Researcher: The surface in question is a patch of helices and loops, mixing charged and hydrophobic side chains, on a putative LuxR family transcriptional regulator from Actinomycetes. The binder is an antibody Fv, numbered sequentially along each chain.

Target: MSASVGSGMHSAPGGGERMHPRVPLTSREVEVLRTWLLTDSKSVAASRLVISVGTVNTHLARIRTKYADAGRPARTKASLVARAIQDGLISLDEL

Starting design: VH: QVQLQQSGPRLVRPSQTLSLTCAISGDSIDGFFYYWSWIRQSPSRGLEWLGRTILARRIINYYAVSVKSRITVNPDTSRNQFTLQLNSVTPEDTALYYCAREPIVSVSDDFIDYWGQGTLVTVSS VL: QSALTQPASVSGSPGQSITISCTGTSSDIGGYNYVSWYQQHPDKAPKVLLYDVSKRRSGVSSRFSGSKSGNTASLTISGLQAEDQADYHCSSNLGKKYMVFGGGTKLTVL

Predicted starting complex, target first:
Amino acid sequence: MSASVGSGMHSAPGGGERMHPRVPLTSREVEVLRTWLLTDSKSVAASRLVISVGTVNTHLARIRTKYADAGRPARTKASLVARAIQDGLISLDEL
Amino acid sequence: QVQLQQSGPRLVRPSQTLSLTCAISGDSIDGFFYYWSWIRQSPSRGLEWLGRTILARRIINYYAVSVKSRITVNPDTSRNQFTLQLNSVTPEDTALYYCAREPIVSVSDDFIDYWGQGTLVTVSS
Amino acid sequence: QSALTQPASVSGSPGQSITISCTGTSSDIGGYNYVSWYQQHPDKAPKVLLYDVSKRRSGVSSRFSGSKSGNTASLTISGLQAEDQADYHCSSNLGKKYMVFGGGTKLTVL
Repeated sequence: MSASVGSGMHSAPGGGERMHPRVPLTSREVEVLRTWLLTDSKSVAASRLVISVGTVNTHLARIRTKYADAGRPARTKASLVARAIQDGLISLDEL
Repeated sequence: QVQLQQSGPRLVRPSQTLSLTCAISGDSIDGFFYYWSWIRQSPSRGLEWLGRTILARRIINYYAVSVKSRITVNPDTSRNQFTLQLNSVTPEDTALYYCAREPIVSVSDDFIDYWGQGTLVTVSS
Repeated sequence: QSALTQPASVSGSPGQSITISCTGTSSDIGGYNYVSWYQQHPDKAPKVLLYDVSKRRSGVSSRFSGSKSGNTASLTISGLQAEDQADYHCSSNLGKKYMVFGGGTKLTVL
């Protein structure tokens, strides 16, 4: 017997925030993060953002520091994707 | 300054398709940073979110369950605009229709919410 | 999707504080911090006052404050002024895919 009540009628799972400590990303940091996570390379992301790859790396370093400071480290791209989904900055559908 | 300028007919007969256009200036529809949405307002239902589009790796649309079978939202990057099509309208679709820009993230104090000017669409014989 | 319930109307006198409630479920208000409040004057599009439950948009008076407890979000307007007379709408984003609005509240300043 499966517990279809509550589980069988699952609405689309939230890719959004579920009472996690907020990480204070700026609008520009969100733009950089989303662009990098949604493209195949930092050079493509830099081109779309009209900045250098070095500048992309600088923003990503700041983003990772902010996550670490909030007790939610994101040391790999995979963990950063997970954090972004938890915080509603991207959704699985976009990947 | 971002502006959303709406156009489209104000009177539509029952069973026809309601079509509205929202032209964007001061921003680009194909950025990764905002959803582009349609919302309507009537005295009986208040504000009702209809759906939105985002251009990510591909076009992704989300539609309200109440209209999902009848609605299409189409972005047009060449004209920097997006359209609403609502098929098989009835008098219950009479409403003031707005296009809107929705921020994807509200982690910043520079969050800006822009609405079109509104288009009152009457569905009547 | 869930319906958010607001009182149809509230009223207050200048200088008083009033509170408008927005009640949903654990699937929206209770489960997420994506609650926003919009002010709408007659014949105008709505404008956002608060987002993320309690954060004020730039330029919004500190007389507007927001909170939530359980499945209910609240907008409080202190020091009520004549220009606060408007319709107020709450909203919740459901997992960044869907948005729902409350039914709206008409605030009358006596």

How are the mutants judged?

Modeller: Each is compared with the reference, the best design so far. Structures and outcomes alike come from computer prediction, with no laboratory measurement behind them.

Researcher: What does heavy R57N with light G30I do?

Modeller: Predicted affinity falls. Neither the start nor this mutant has a reliable placement on the target, so contacts cannot explain the fall, and neither substitution can be singled out.

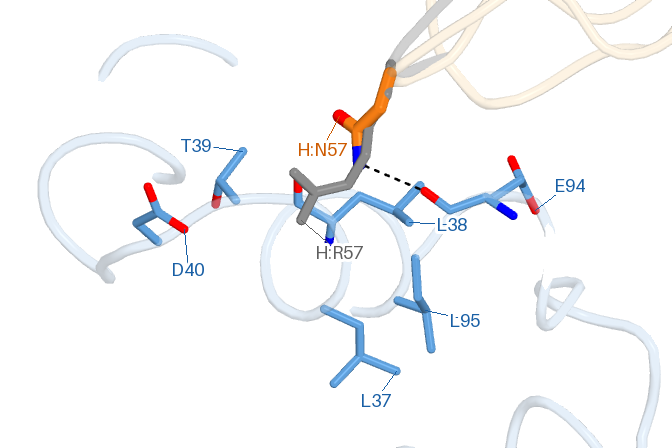
Heavy R57N, with the old side chain gray, the new one orange, and target residues including Leu38, Asp40 and Glu94 blue. Only one of the repeated predictions is pictured each time, with dashes for its possible hydrogen bonds; only those that persist from model to model count as bonds in the text.

Researcher: And heavy I60H, in CDR-H2?

Modeller: It is predicted to be harmful. A polar ring replaces an aliphatic side chain, but the binding geometry is too uncertain to interpret.

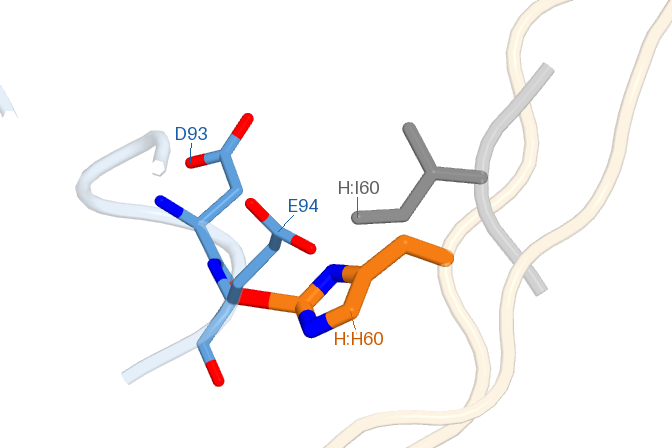
Heavy I60H beside target Asp93 and Glu94.

Researcher: What about heavy A56K in the same loop?

Modeller: Predicted affinity is lower. Lysine adds length and positive charge, though no dependable structure shows whether either is responsible.

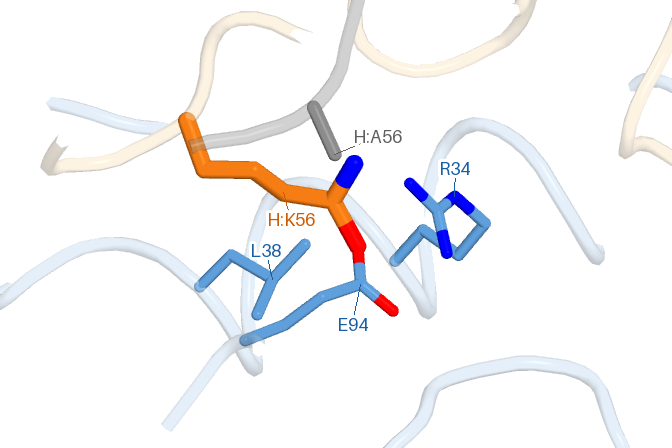
Heavy A56K with target Arg34, Leu38 and Glu94.

Researcher: How do light G95Q and K97Y fare together?

Modeller: Predicted affinity is about the same. CDR-L3 loses a flexible glycine and a charge, the placement stays unresolved, and neither substitution is kept.

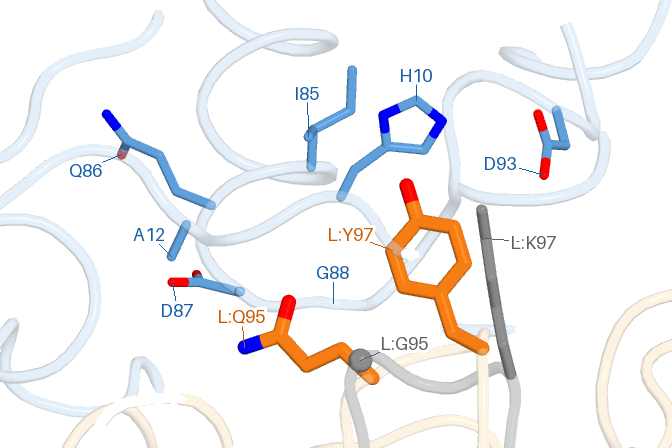
Light G95Q and K97Y with target residues including Gln86, Asp87, Gly88 and Asp93.

Researcher: And light K97Y paired with light Y34W?

Modeller: Predicted affinity falls. The larger CDR-L1 ring is a suspect, but neither substitution appears alone and there are no trustworthy contacts. The start remains the reference.

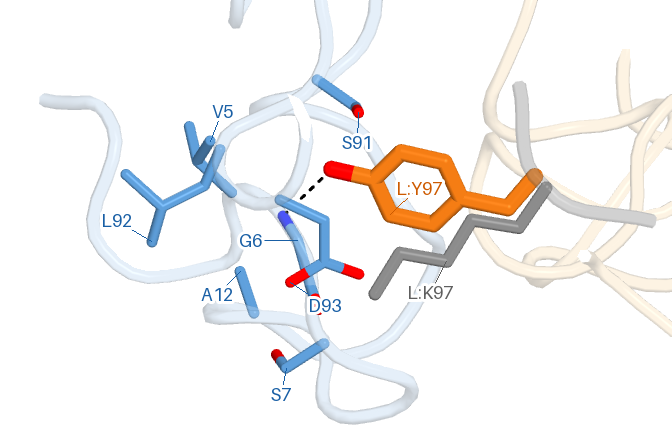
Light K97Y with target residues including Ser91, Leu92 and Asp93.

Researcher: What comes of heavy D110E, in CDR-H3?

Modeller: It is predicted to be harmless, with no gain, and is not kept. The acid grows by a methylene, and the antibody's position remains uncertain.

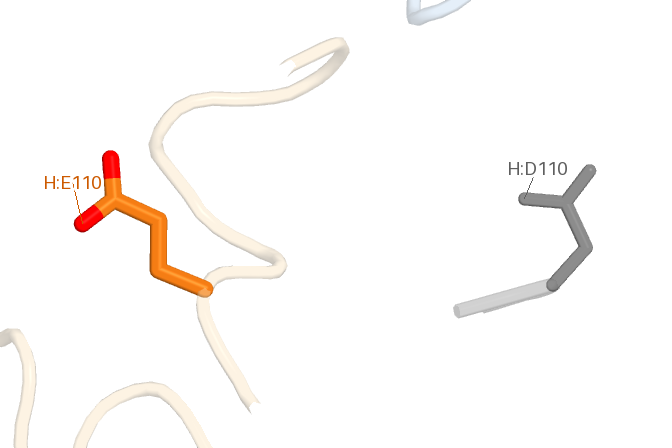
Heavy D110E, with the old binder laid onto the new pose and no target residue near enough to draw.

Researcher: What about heavy F33I and Y35E, in CDR-H1?

Modeller: Predicted affinity rises, and this mutant becomes the reference. The antibody now has a credible placement, with heavy Ile33 against target Glu31, while heavy Glu35 makes no consistent target contact. Removing bulky rings may let the loop settle against the helix, but the credit belongs to the pair.

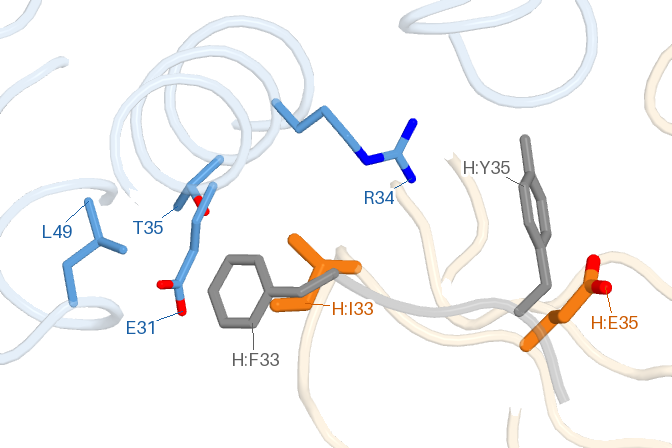
Heavy F33I and Y35E with target Glu31, Arg34, Thr35 and Leu49.

Researcher: What if heavy I33K follows?

Modeller: Predicted affinity is essentially unchanged, so isoleucine stays. Lysine also rests against target Glu31, without forming a salt bridge. The antibody shifts: heavy Ala56 reaches target Leu38, and heavy Ser106 hydrogen bonds to the backbone of target Val23 and Leu25. Meanwhile heavy Ile60, Val105 and Val107 lose touch with target Glu94, Leu89 and Val30, respectively. These gains and losses may cancel.

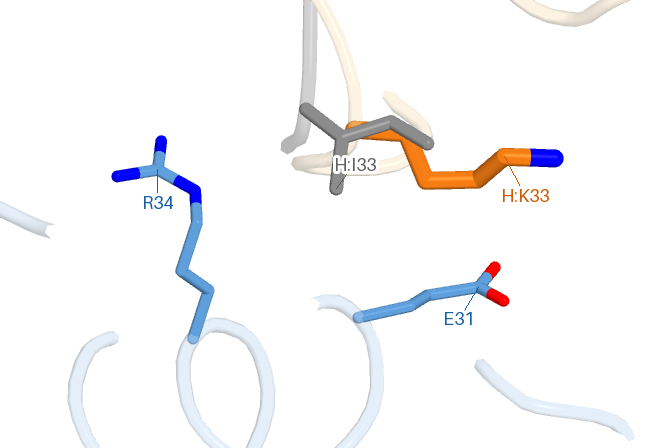
Heavy I33K beside target Glu31 and Arg34.

Researcher: And heavy I60K?

Modeller: Predicted affinity falls sharply. Isoleucine lies against target Asp93 and Glu94, whereas the lysine mutant has no reliable placement. Acidic neighbours might seem to invite a positive charge, but this position probably needs nonpolar packing against their carbon atoms.

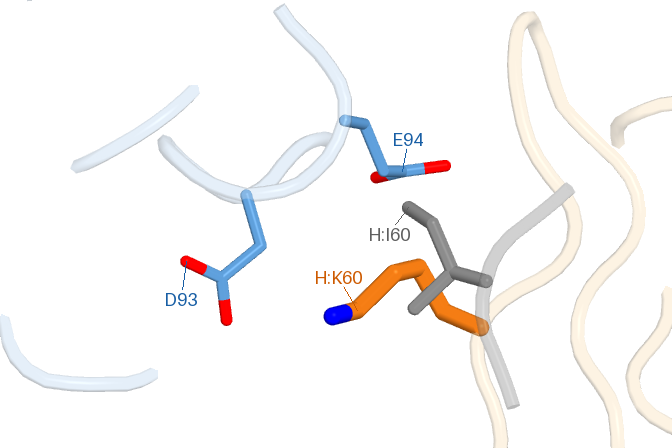
Heavy I60K beside target Asp93 and Glu94.

Researcher: How does heavy F32L with light K96G do?

Modeller: The pair is predicted to be very harmful. In the reference, heavy Phe32 nestles among target Thr35, Leu38, Thr39 and Arg48, its backbone hydrogen bonding to target Arg34, and light Lys96 touches target Gly88. The mutant loses its defined binding geometry. Leucine may underfill the ring's space, though the light substitution could also contribute.

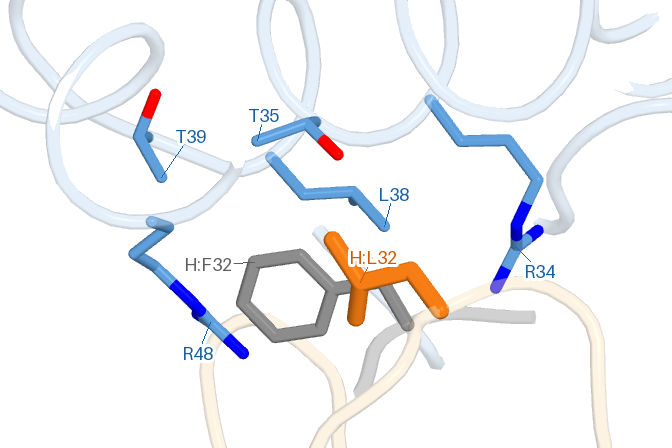
Heavy F32L with target Arg34, Thr35, Leu38, Thr39 and Arg48.

Researcher: What about heavy I60L?

Modeller: Predicted affinity is higher, and leucine joins the reference. It keeps the packing with target Asp93 and Glu94, while a shift brings heavy Ala56 against target Leu38. Its different branching may fit better. The new contact alone is a doubtful explanation, since it also appears with heavy I33K.

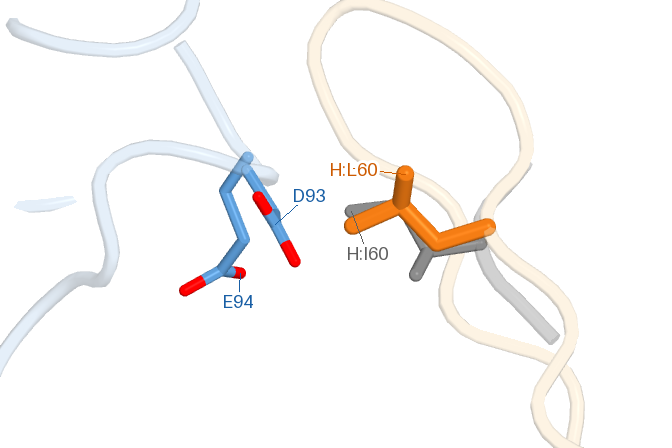
Heavy I60L beside target Asp93 and Glu94.

Researcher: What happens with heavy R57H?

Modeller: Predicted affinity is far lower. Although near target Lys77, the arginine forms a salt bridge with target Asp40 and hydrogen bonds to the backbone of target Leu37 and Thr39. It also lies along target Leu38, Thr39 and Leu95, and pairs its backbone with that of target Glu94. With histidine, the placement becomes uncertain. This shorter, mostly neutral residue probably cannot span the network, which also fits the earlier mutant containing asparagine here.

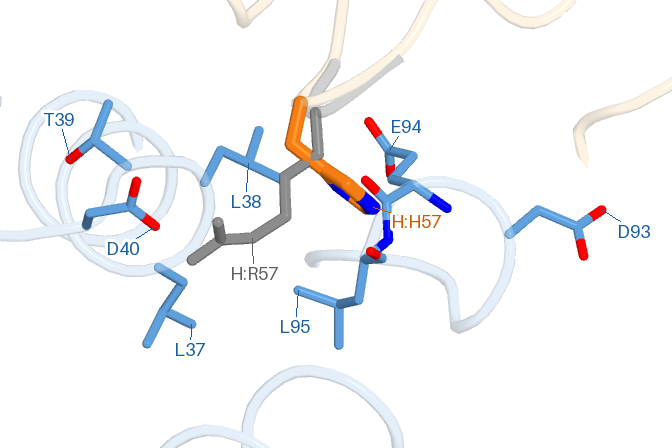
Heavy R57H laid onto the earlier design's pose, with target residues including Leu37, Thr39, Asp40 and Glu94.

Researcher: And heavy G31R, in CDR-H1?

Modeller: Predicted affinity rises greatly, making this the reference. Glycine has no lasting target contact, whereas arginine forms a salt bridge with target Glu31. That pairing appears to outweigh both the nearby positive charge of target Arg28 and the loss of packing between heavy Phe32 and target Thr39.

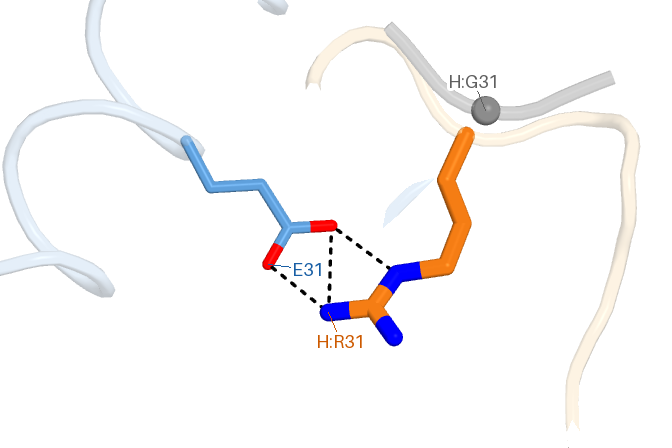
Heavy G31R beside target Glu31.

Researcher: How does heavy L60K fare in this background?

Modeller: It is predicted to be strongly harmful. Lysine still touches target Asp93 but loses Glu94. Heavy Arg57 also loses its hydrogen bond to the target Leu37 backbone and its packing with target Leu38 and Thr39, suggesting that heavy position 60 helps seat the loop.

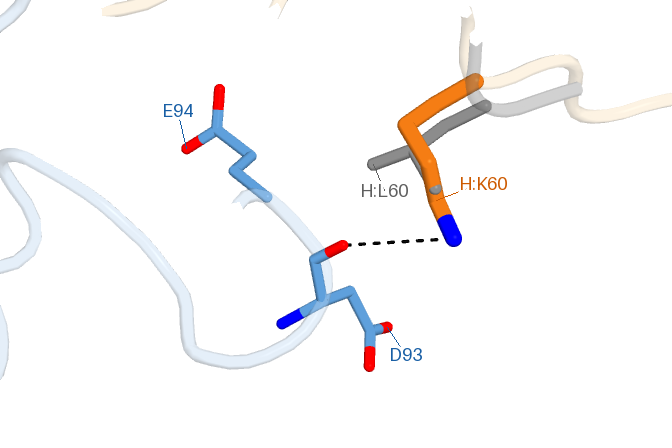
Heavy L60K beside target Asp93 and Glu94.

Researcher: What about heavy S106T, in CDR-H3?

Modeller: Predicted affinity holds about level, and serine stays. Neither residue consistently contacts the target here, so the extra methyl probably has little to act on.

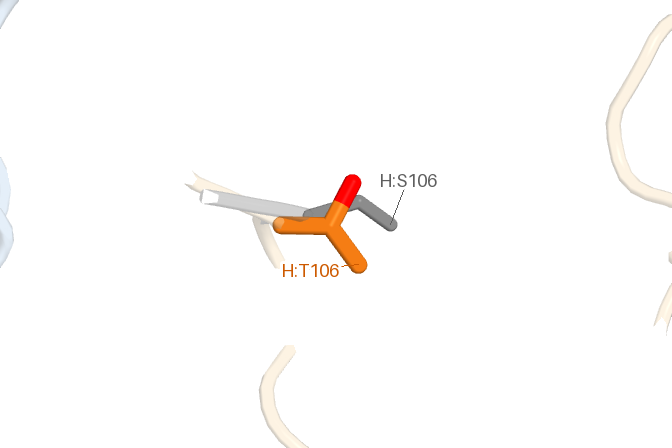
Heavy S106T, with no target residue near enough to draw.

Researcher: And heavy R31H?

Modeller: Predicted affinity falls steeply. Histidine touches target Glu31 and hydrogen bonds to it, but the salt bridge is gone. Together with the glycine comparison, this suggests that charge pairing matters more here than contact alone.

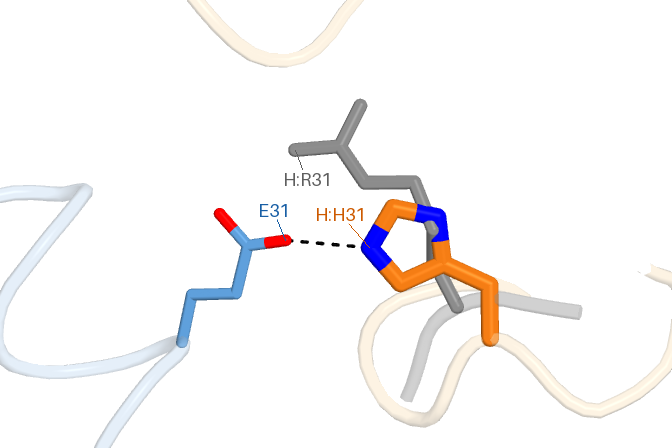
Heavy R31H beside target Glu31.

Researcher: What do heavy D109S and D110T do together?

Modeller: Predicted affinity is lower. Heavy position 109 has no regular target partner either way, but heavy Asp110 touches and hydrogen bonds to target Ser27, and threonine does neither. The antibody shifts, and heavy Val105 leaves target Val30 and Leu89. Losing heavy Asp110 is a plausible cause, though the substitutions are not separated.

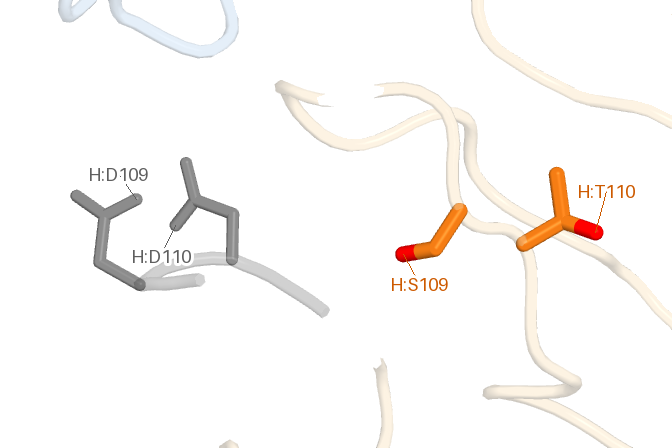
Heavy D109S and D110T, with the old binder laid onto the new pose and no target residue near enough to draw.

Researcher: And heavy L60K with light G31I?

Modeller: Predicted affinity is much lower. Light position 31 makes no stable target contact before or after. Lysine again keeps target Asp93 and loses Glu94. Heavy Ala56 leaves target Leu38, and heavy Arg57 loses its bond to the target Leu37 backbone and its packing with target Thr39. The resemblance to heavy L60K alone points to the lysine.

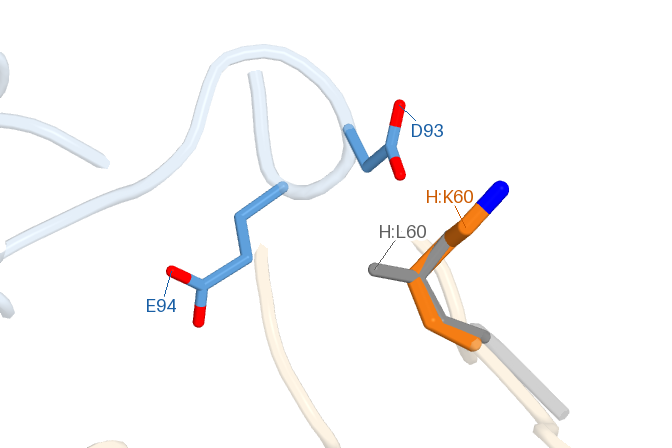
Heavy L60K with target Asp93 and Glu94.

Researcher: Which design is best overall?

Modeller: The one carrying heavy G31R, F33I, Y35E and I60L, with the light chain unchanged. Its predicted affinity is far higher than the start's, and its interface is confidently modelled.

Final design: VH: QVQLQQSGPRLVRPSQTLSLTCAISGDSIDRFIYEWSWIRQSPSRGLEWLGRTILARRILNYYAVSVKSRITVNPDTSRNQFTLQLNSVTPEDTALYYCAREPIVSVSDDFIDYWGQGTLVTVSS VL: QSALTQPASVSGSPGQSITISCTGTSSDIGGYNYVSWYQQHPDKAPKVLLYDVSKRRSGVSSRFSGSKSGNTASLTISGLQAEDQADYHCSSNLGKKYMVFGGGTKLTVL

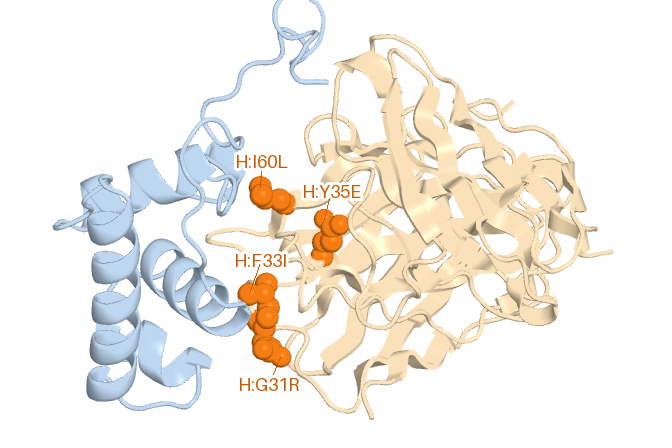
The whole final complex, with the target pale blue, the binder pale orange and side chains that differ from the start as orange spheres.

Researcher: What does this target want from a binder?

Modeller: The predictions favor an interface led by the heavy chain, with long, positive arginines at heavy positions 31 and 57 reaching target Glu31 and Asp40. At heavy position 60, against target Asp93 and Glu94, they favor an aliphatic side chain, preferably leucine.

Less directly, paired substitutions support an aromatic heavy Phe32 against target Thr35 and Leu38, an acidic heavy Asp110 at target Ser27, and replacing the rings at heavy positions 33 and 35 together. Heavy position 33 accepts isoleucine or lysine. Modelled salt bridges from heavy Asp30 to target Arg48 and from light Lys97 to target Asp93 may add support, though no mutant isolates them.

The predictions argue against histidine in place of either arginine, and against lysine or histidine at heavy position 60. An acidic target neighbour appears to reward a positive charge only where the side chain can pair with it and preserve the surrounding packing.